A protein surface that mixes charged and nonpolar side chains sets a binder an awkward chemical problem. Covering nonpolar atoms is favorable, but it also strips water from neighboring charges, which then need partners. The surface here is a largely helical face of the THUMP domain of a probable tRNA sulfurtransferase from Methanobrevibacter smithii, and the binder is a nanobody of 115 residues. Every structure and binding outcome below is a computer prediction, not an experimental observation.

The target sequence is: GECLENLNKVFGVVSYSPAVSTYGNYEDIEKTLGEYVDNLVDDGFIGKDTRFAIKCRRVGNHDFTSQEMAAFCGSVVVKKVGCPVDLTNPELKIYVEVRDDEAFIYHEK

The starting nanobody is: QLQLVESGGGLVQAGGSMRLSCAASRNIRYYWMGWHRQAPGKQRELVAKIFKDSITYADSVKGRFTISRDNTKNTVYLQMNSLKVEDTAVYYCAAEDIFTLETYWGQGTQVTVSS

Structure prediction before any mutation:
């Protein structure tokens, strides 16, 4: 659908994966993050023992804080994988950047 | 700790409607709120859950049930329309803290749908 046409708006990041994009609301972020994490599981980047953290950035006006969105996204990953959160020394960092009404999901390599 | 109190259950004829309420003892802004049900001889199953604009329904209730929340009253509702006998179950309100992942449950309210 229309959301898939926006998935290829990938920015060049030397130390990061290519980003996928979606609409900047909770429902679409949850769906897209879930699919993103499924792929990470399939590729062996995350499993039940992987310590992870969500890093959320925001540009524009939103009815949520970066901390709220990060906690929400963290809960999605834990429900799917069962892995522990480690905000201090994570093995995997997953980024969720919300710019106005668009969101970008990627991870640190 | 978060306490949840369900109300609104009872006996209803098939095809009828019923509204369940779940009053929370604290602000529910940072909780996944939801309804689960357990029919006799079955495992507890998710009926509906809500967090901000994210809403999920079980396939068996889509189009018939609506979950909603009123943050000013710290209350979550389940509007159940076109009720069927197979909807008969104890309905439980649940809240999951998005930060700690701890889940709190209400006491349950019986819904009985008669043919």
């Amino acid at each position: 659908g229309e959301c898939l046409e926006n998935l290829n708006k990938v920015f060049g990041v030397v130390s990061y994966s290519p980003a996928v994009s979606t609409y900047g609301n909770y429902e679409d972020i949850e769906k897209t993050l879930g699919e993103y994490v499924d792929n990470l599981v399939d590729d062996g980047f995350i499993g039940k023992d992987t310590r992870f953290a969500i890093k959320c950035r925001r540009v524009g006006n939103h009815d949520f804080t970066s901390q709220e969105m990060a906690a929400f996204c963290g809960s999605v990953v834990v429900k799917k994988v069962g892995c522990p959160v480690d905000l201090t020394n994570p093995e995997l960092k997953i980024y969720v950047e919300v710019r106005d009404d668009e969101a970008f999901i990627y991870h640190e390599k | 700790q978060l306490q949840l109190v369900e109300s609104g259950g009872g006996l209803v004829q098939a095809g009828g409607s019923m509204r369940l309420s779940c009053a929370a003892s604290r602000n529910i802004r940072y909780y996944w709120m939801g309804w689960h049900r357990q029919a006799p001889g079955k495992q507890r199953e998710l009926v509906a859950k809500i967090f901000k604009d994210s809403i999920t329904y079980a396939d068996s209730v889509k189009g018939r049930f609506t979950i909603s929340r009123d943050n000013t009253k710290n209350t979550v509702y389940l509007q159940m329309n076109s009720l069927k006998v197979e909807d008969t179950a104890v309905y439980y309100c649940a809240a999951e803290d998005i930060f700690t992942l701890e889940t709190y449950w209400g006491q349950g309210t019986q819904v009985t749908v008669s043919s």

Residues are numbered sequentially along each chain, not by an antibody scheme. Each mutant is made from the current lead and compared with it. At first that is the starting nanobody, which cannot be placed on the target with confidence.

The first mutant is L101→F, in the binder's CDR3 loop, where the leucine has no contacts we can yet trust. Following this change, the complex is predicted to be less stable. The larger, aromatic side chain leaves the placement uncertain, so no contact explains the loss. Leucine stays.

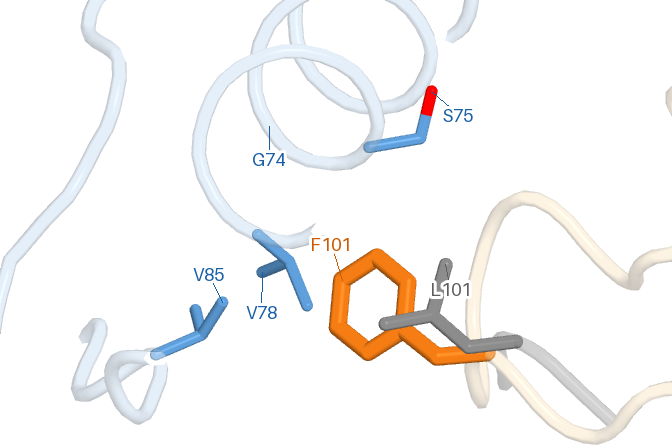
Binder change L101→F, with the old side chain in gray, the new one in orange and target G74, S75, V78 and V85 in blue. Here and below, any dashes link polar atoms that lie close in one sampled model; a bond that most other predictions lack is treated as absent in the text.

F51→M replaces a CDR2 phenylalanine whose partners are likewise unknown. For predicted binding, the change is detrimental, and it is dropped. The mutant has no reliable pose either. A flat, rigid ring may serve better here than a flexible chain, but that is only chemical intuition.

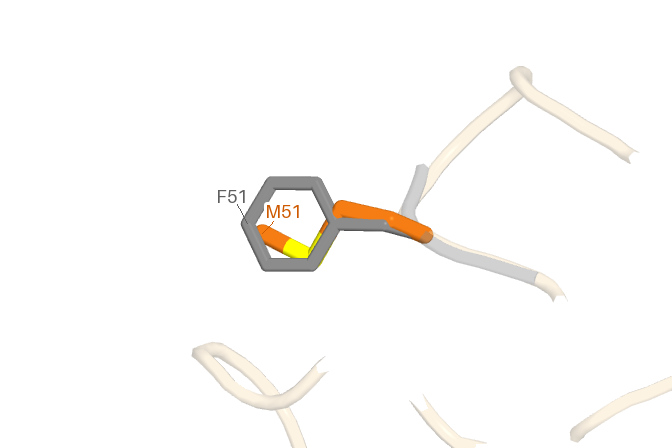
F51→M, with the old binder laid onto the new pose and no target residue close enough to draw.

F99→N exchanges a CDR3 ring, also without assigned contacts, for a small polar amide. Introduce it and you get a decline in computed binding. The nanobody's position remains unresolved, so lost nonpolar surface is no more than a plausible cause. F99 is kept.

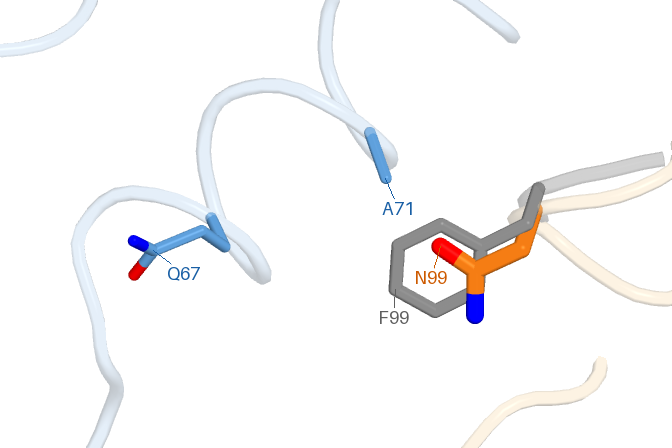
F99→N, shown with target Q67 and A71.

E96→D shortens a CDR3 acid, still of unknown partners, by one methylene group. The modelled interface is likely about as good as that of the current lead. No dependable pose emerges, and the starting sequence stands.

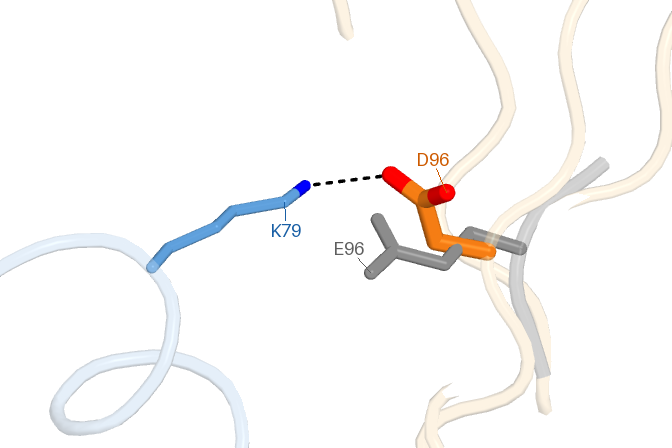
E96→D, shown with target K79.

S54→A removes the hydroxyl from a CDR2 serine that has no established contacts. Following this change, the modelled complex is more stable. The nanobody now takes a definite position, with its A54 against target Y26 and E27. A hydroxyl is costly to bury without a hydrogen bond partner, so a plain methyl group may suit this spot better. The mutant becomes the current lead.

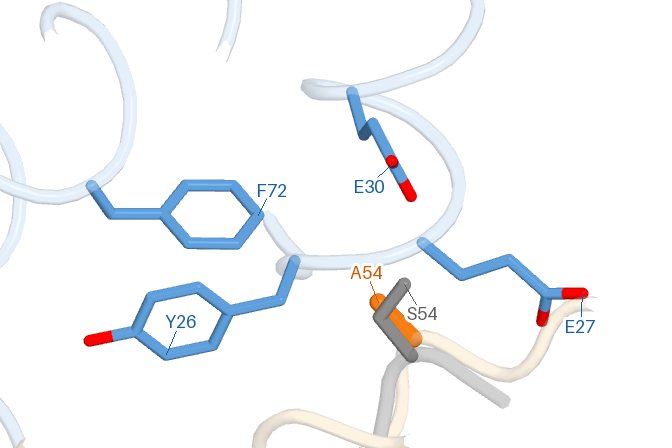
S54→A, with target Y26, E27, E30 and F72.

R29→K alters a CDR1 arginine that forms a salt bridge with target E68. For predicted binding, the change is roughly neutral. The lysine only grazes E68, but it keeps the positive charge, and attraction at a distance may make up for the looser contact. The current lead retains arginine.

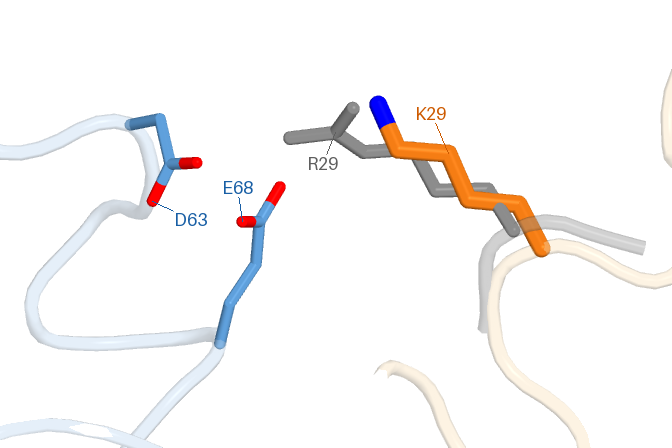
R29→K, with target D63 and E68.

E96→D now comes up on the background containing A54, where the binder's E96 lies against target K79 and forms a salt bridge with it. Make the change and computed binding improves. The shorter D96 holds no persistent contact with the target in this model, so the contacts do not explain the gain. D96 is carried forward with A54. The same change made little difference earlier, which shows that a verdict can depend on the sequence in which it is reached.

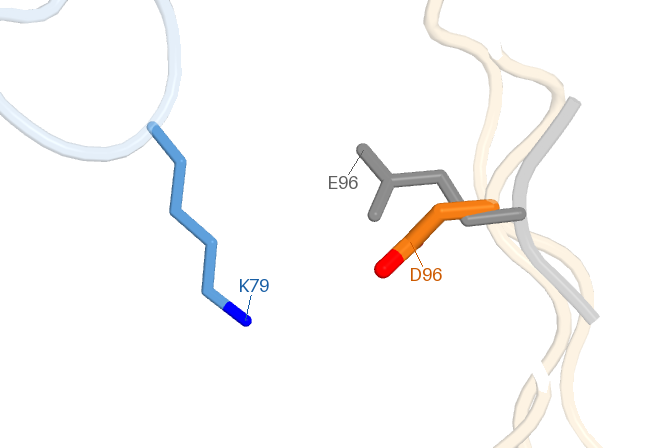
A close view of E96→D and target K79.

D53→H changes a CDR2 aspartate that rests on target Y26 and hydrogen bonds to the backbone of Y26 and E27, despite the nearby negative charge of E27. The predicted interface is likely far worse than that of the current lead. The nanobody no longer has a well-defined position. A compact carboxylate is a good acceptor for backbone NH groups, and a bulkier imidazole probably cannot match its geometry. Removing a like-charge pair evidently does not compensate, and D53 stays.

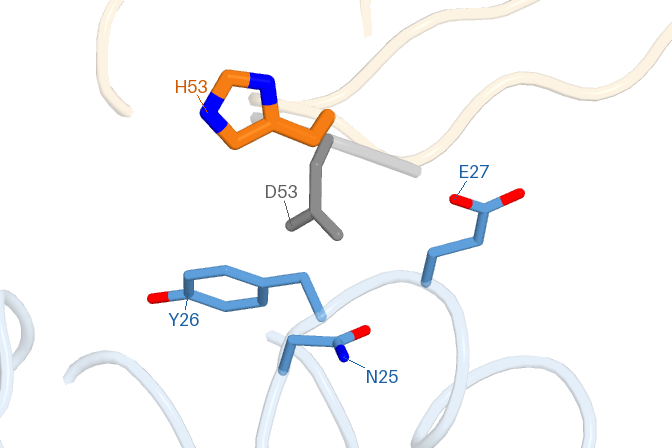
D53→H, with target N25, Y26 and E27.

A54→V adds two methyl groups to the binder alanine that touches target Y26 and E27. Following this change, the complex is predicted to be about equally stable. Valine keeps both contacts and reaches target E30, while binder D96 comes to rest against target K79. However, binder W32 loses its packing against E30, binder K49 loses its salt bridge to that same glutamate, and binder D53 loses its hydrogen bond to the Y26 backbone. Gains and losses appear to cancel, and alanine remains.

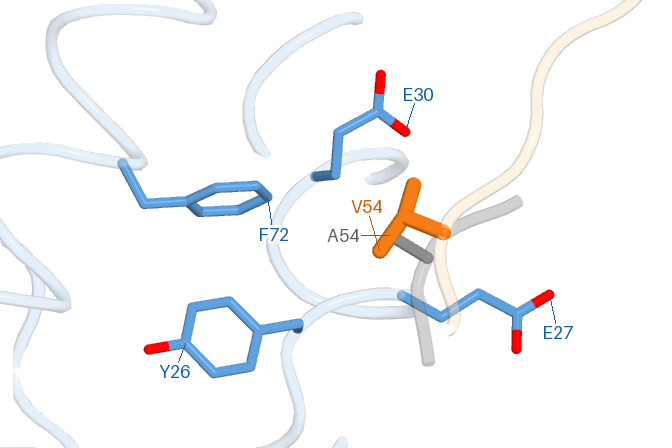
A54→V, with target Y26, E27, E30 and F72.

K52→R changes a CDR2 lysine that leans on target Y26. For modelled binding, the change is beneficial. Arginine preserves that contact and also lies against target D63, forming a salt bridge with its side chain and a hydrogen bond to its backbone. Since the charge is unchanged, the gain probably comes from the longer reach and multiple hydrogen bond donors of the guanidinium group. R52 joins A54 and D96 in the current lead.

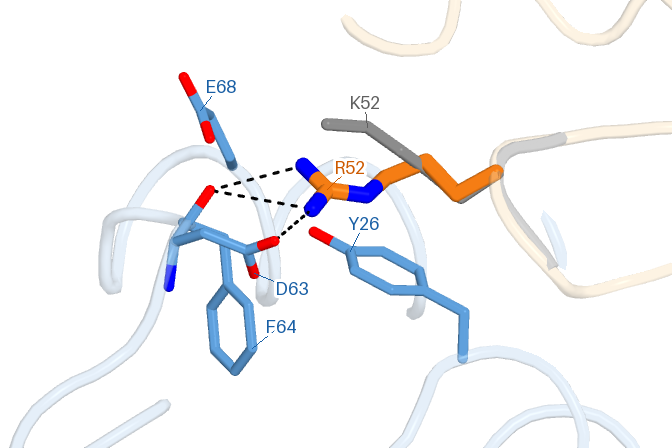
K52→R, shown with target Y26, D63, F64 and E68.

D96→L puts a nonpolar side chain in place of the CDR3 aspartate, which in the current lead now forms a salt bridge with target K79. Introduce it and you get a steep decline in predicted binding. The pose becomes unreliable. Leucine branches much as aspartate does but offers the lysine no countercharge, which suggests that an acid matters here. The change is discarded.

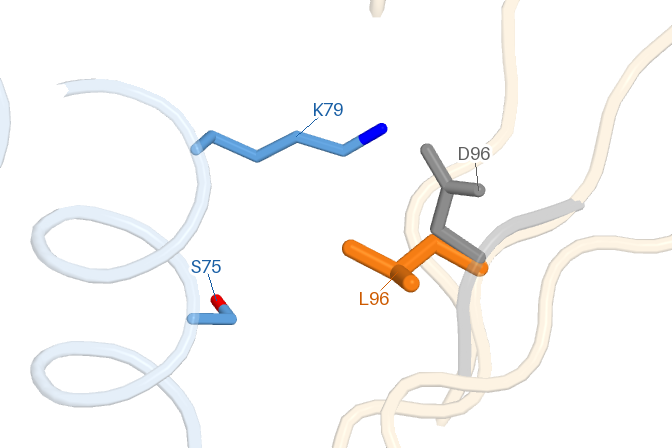
The D96→L mutant laid onto the earlier design's pose, with target S75 and K79.

A54→R places a long, positive side chain where the binder's alanine meets target Y26 and E27. The computed interface is likely much poorer than that of the current lead. No convincing placement survives. The nearby target acids might seem to invite an arginine, but there is probably too little room for one, and A54 is retained.

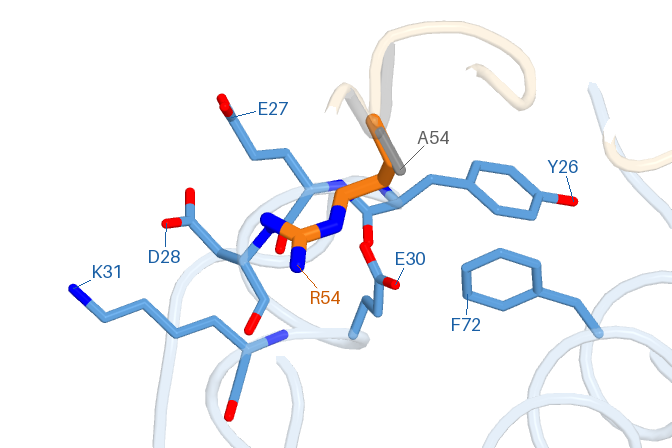
The A54→R mutant laid onto the earlier design's pose, with target Y26, E27, D28, E30, K31 and F72.

F99→H alters the CDR3 phenylalanine, which now sits against target A71. Following this change, the modelled complex is far less stable, so F99 stays. Histidine still lies against A71, and the pattern of contacts alone does not account for the drop. A reasonable inference is that a smaller, more polar ring gains less from covering a methyl group and pays more to leave water.

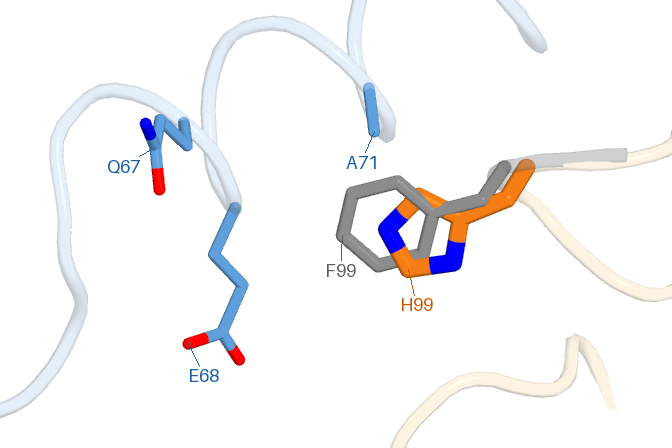
F99→H, with target Q67, E68 and A71.

A54→L offers a larger hydrocarbon side chain at the binder position beside target Y26 and E27. For predicted binding, the change is strongly detrimental. Leucine keeps those neighbors and adds target F72, but binder W32 loses its hydrogen bond to target S75, binder K49 its salt bridge to target E30, and binder D53 its hydrogen bond to the Y26 backbone. The extra bulk seems to wedge the surfaces apart, at a cost that the smaller valine could just offset. Alanine stays.

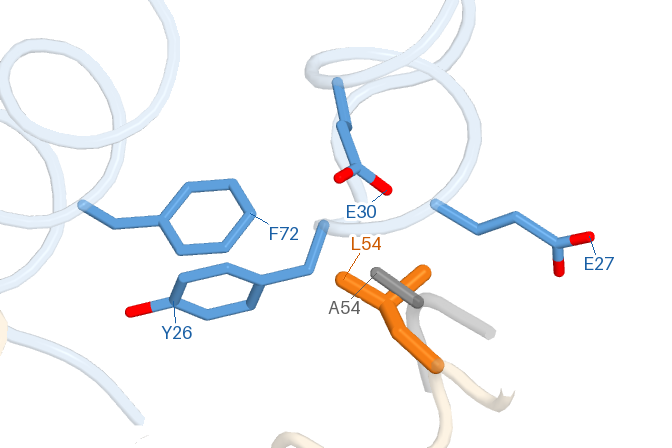
A54→L, with target Y26, E27, E30 and F72.

F99→Q replaces the binder ring covering target A71 with a flexible amide. Make this change and computed binding falls sharply. Glutamine hardly reaches A71 and is not kept. Asparagine, histidine and glutamine have now all fared worse than phenylalanine, consistent with a need for a substantial nonpolar surface at this position.

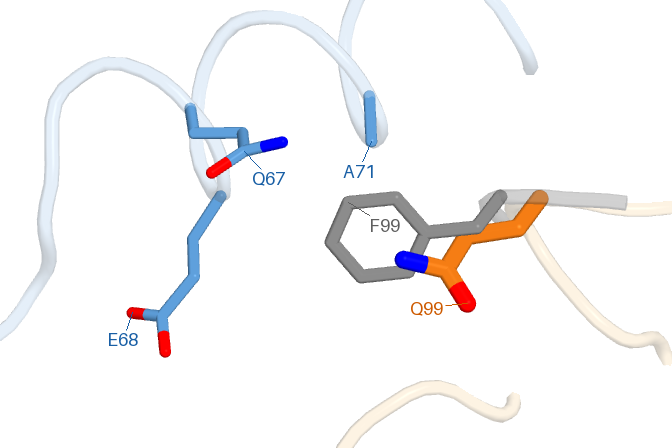
F99→Q, shown with target Q67, E68 and A71.

W32→V changes a CDR1 tryptophan that lies against target E30 and F72 and hydrogen bonds to target S75. The predicted interface is likely far worse than that of the current lead. The mutant cannot be placed reliably. Valine has neither the broad ring nor its NH donor, so it probably gives up packing and a hydrogen bond together. W32 is retained.

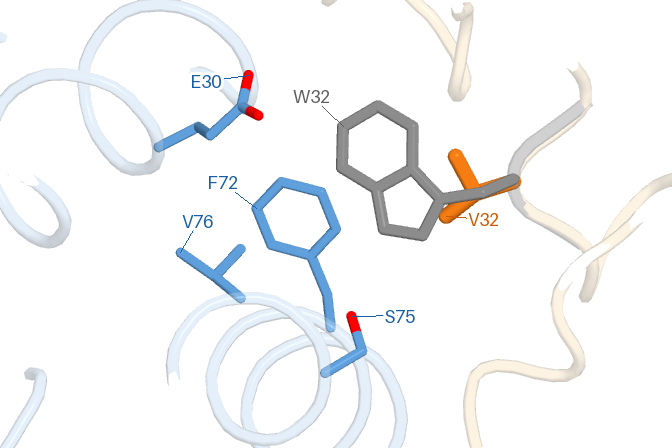
The W32→V mutant laid onto the earlier design's pose, with target E30, F72, S75 and V76.

R29→Y puts a neutral aromatic residue where the binder's arginine pairs with target E68. Following this change, the complex is expected to be less stable. Tyrosine makes only glancing contact with target D63 and E68, and binder R52 loses its hydrogen bond to the D63 backbone. Given that lysine was tolerated, positive charge is probably what this acidic patch rewards. R29 remains.

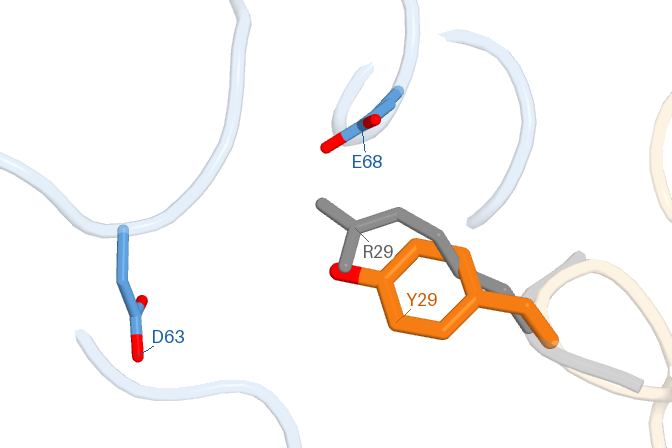
R29→Y, with target D63 and E68.

D53→T removes the charge from the binder aspartate that touches target Y26 and bonds to the backbone of Y26 and E27. For modelled binding, the change is detrimental. Threonine keeps the hydrogen bond to E27 but gives up both the bond and the packing with Y26. That partial substitution may explain why it costs less than histidine did. Aspartate is kept.

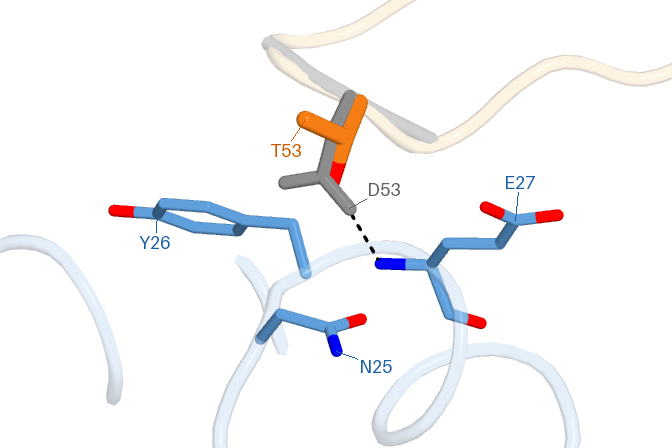
D53→T, with target N25, Y26 and E27.

The best design overall is therefore K52→R/S54→A/E96→D. It is predicted to bind far better than the starting nanobody, although its modelled interface carries only moderate confidence.

Its sequence is: QLQLVESGGGLVQAGGSMRLSCAASRNIRYYWMGWHRQAPGKQRELVAKIFRDAITYADSVKGRFTISRDNTKNTVYLQMNSLKVEDTAVYYCAADDIFTLETYWGQGTQVTVSS

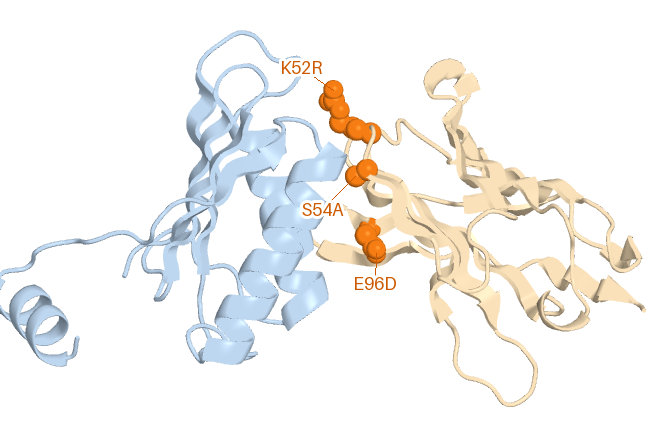
The whole final complex, with the target in pale blue, the binder in pale orange and the side chains that differ from the start as orange spheres.

Against this target, the predictions favor a nonpolar center bordered by matched charges. In the center, binder W32 covers target E30 and F72 and bonds to S75, while binder F51 meets target Y26 and F72. Binder I98, F99 and L101 line the target helix from A71 to V78, though I98 was never varied. Around them, the predictions favor a positive residue at binder position 29 for target E68, arginine at 52 for target D63, and an acid, preferably aspartate, at 96 near target K79. Binder K49, also untested, pairs with target E30. Beside target Y26 and E27, they favor aspartate at 53 to bond with the backbone and a small nonpolar residue, alanine or valine, at 54.

The changes they disfavor are polar side chains at binder position 99, loss of the rings at 32 and 51, phenylalanine at 101, and removal of the charges at 29, 53 and 96. They also warn against large side chains at 54, where a new contact can come at the expense of several established ones.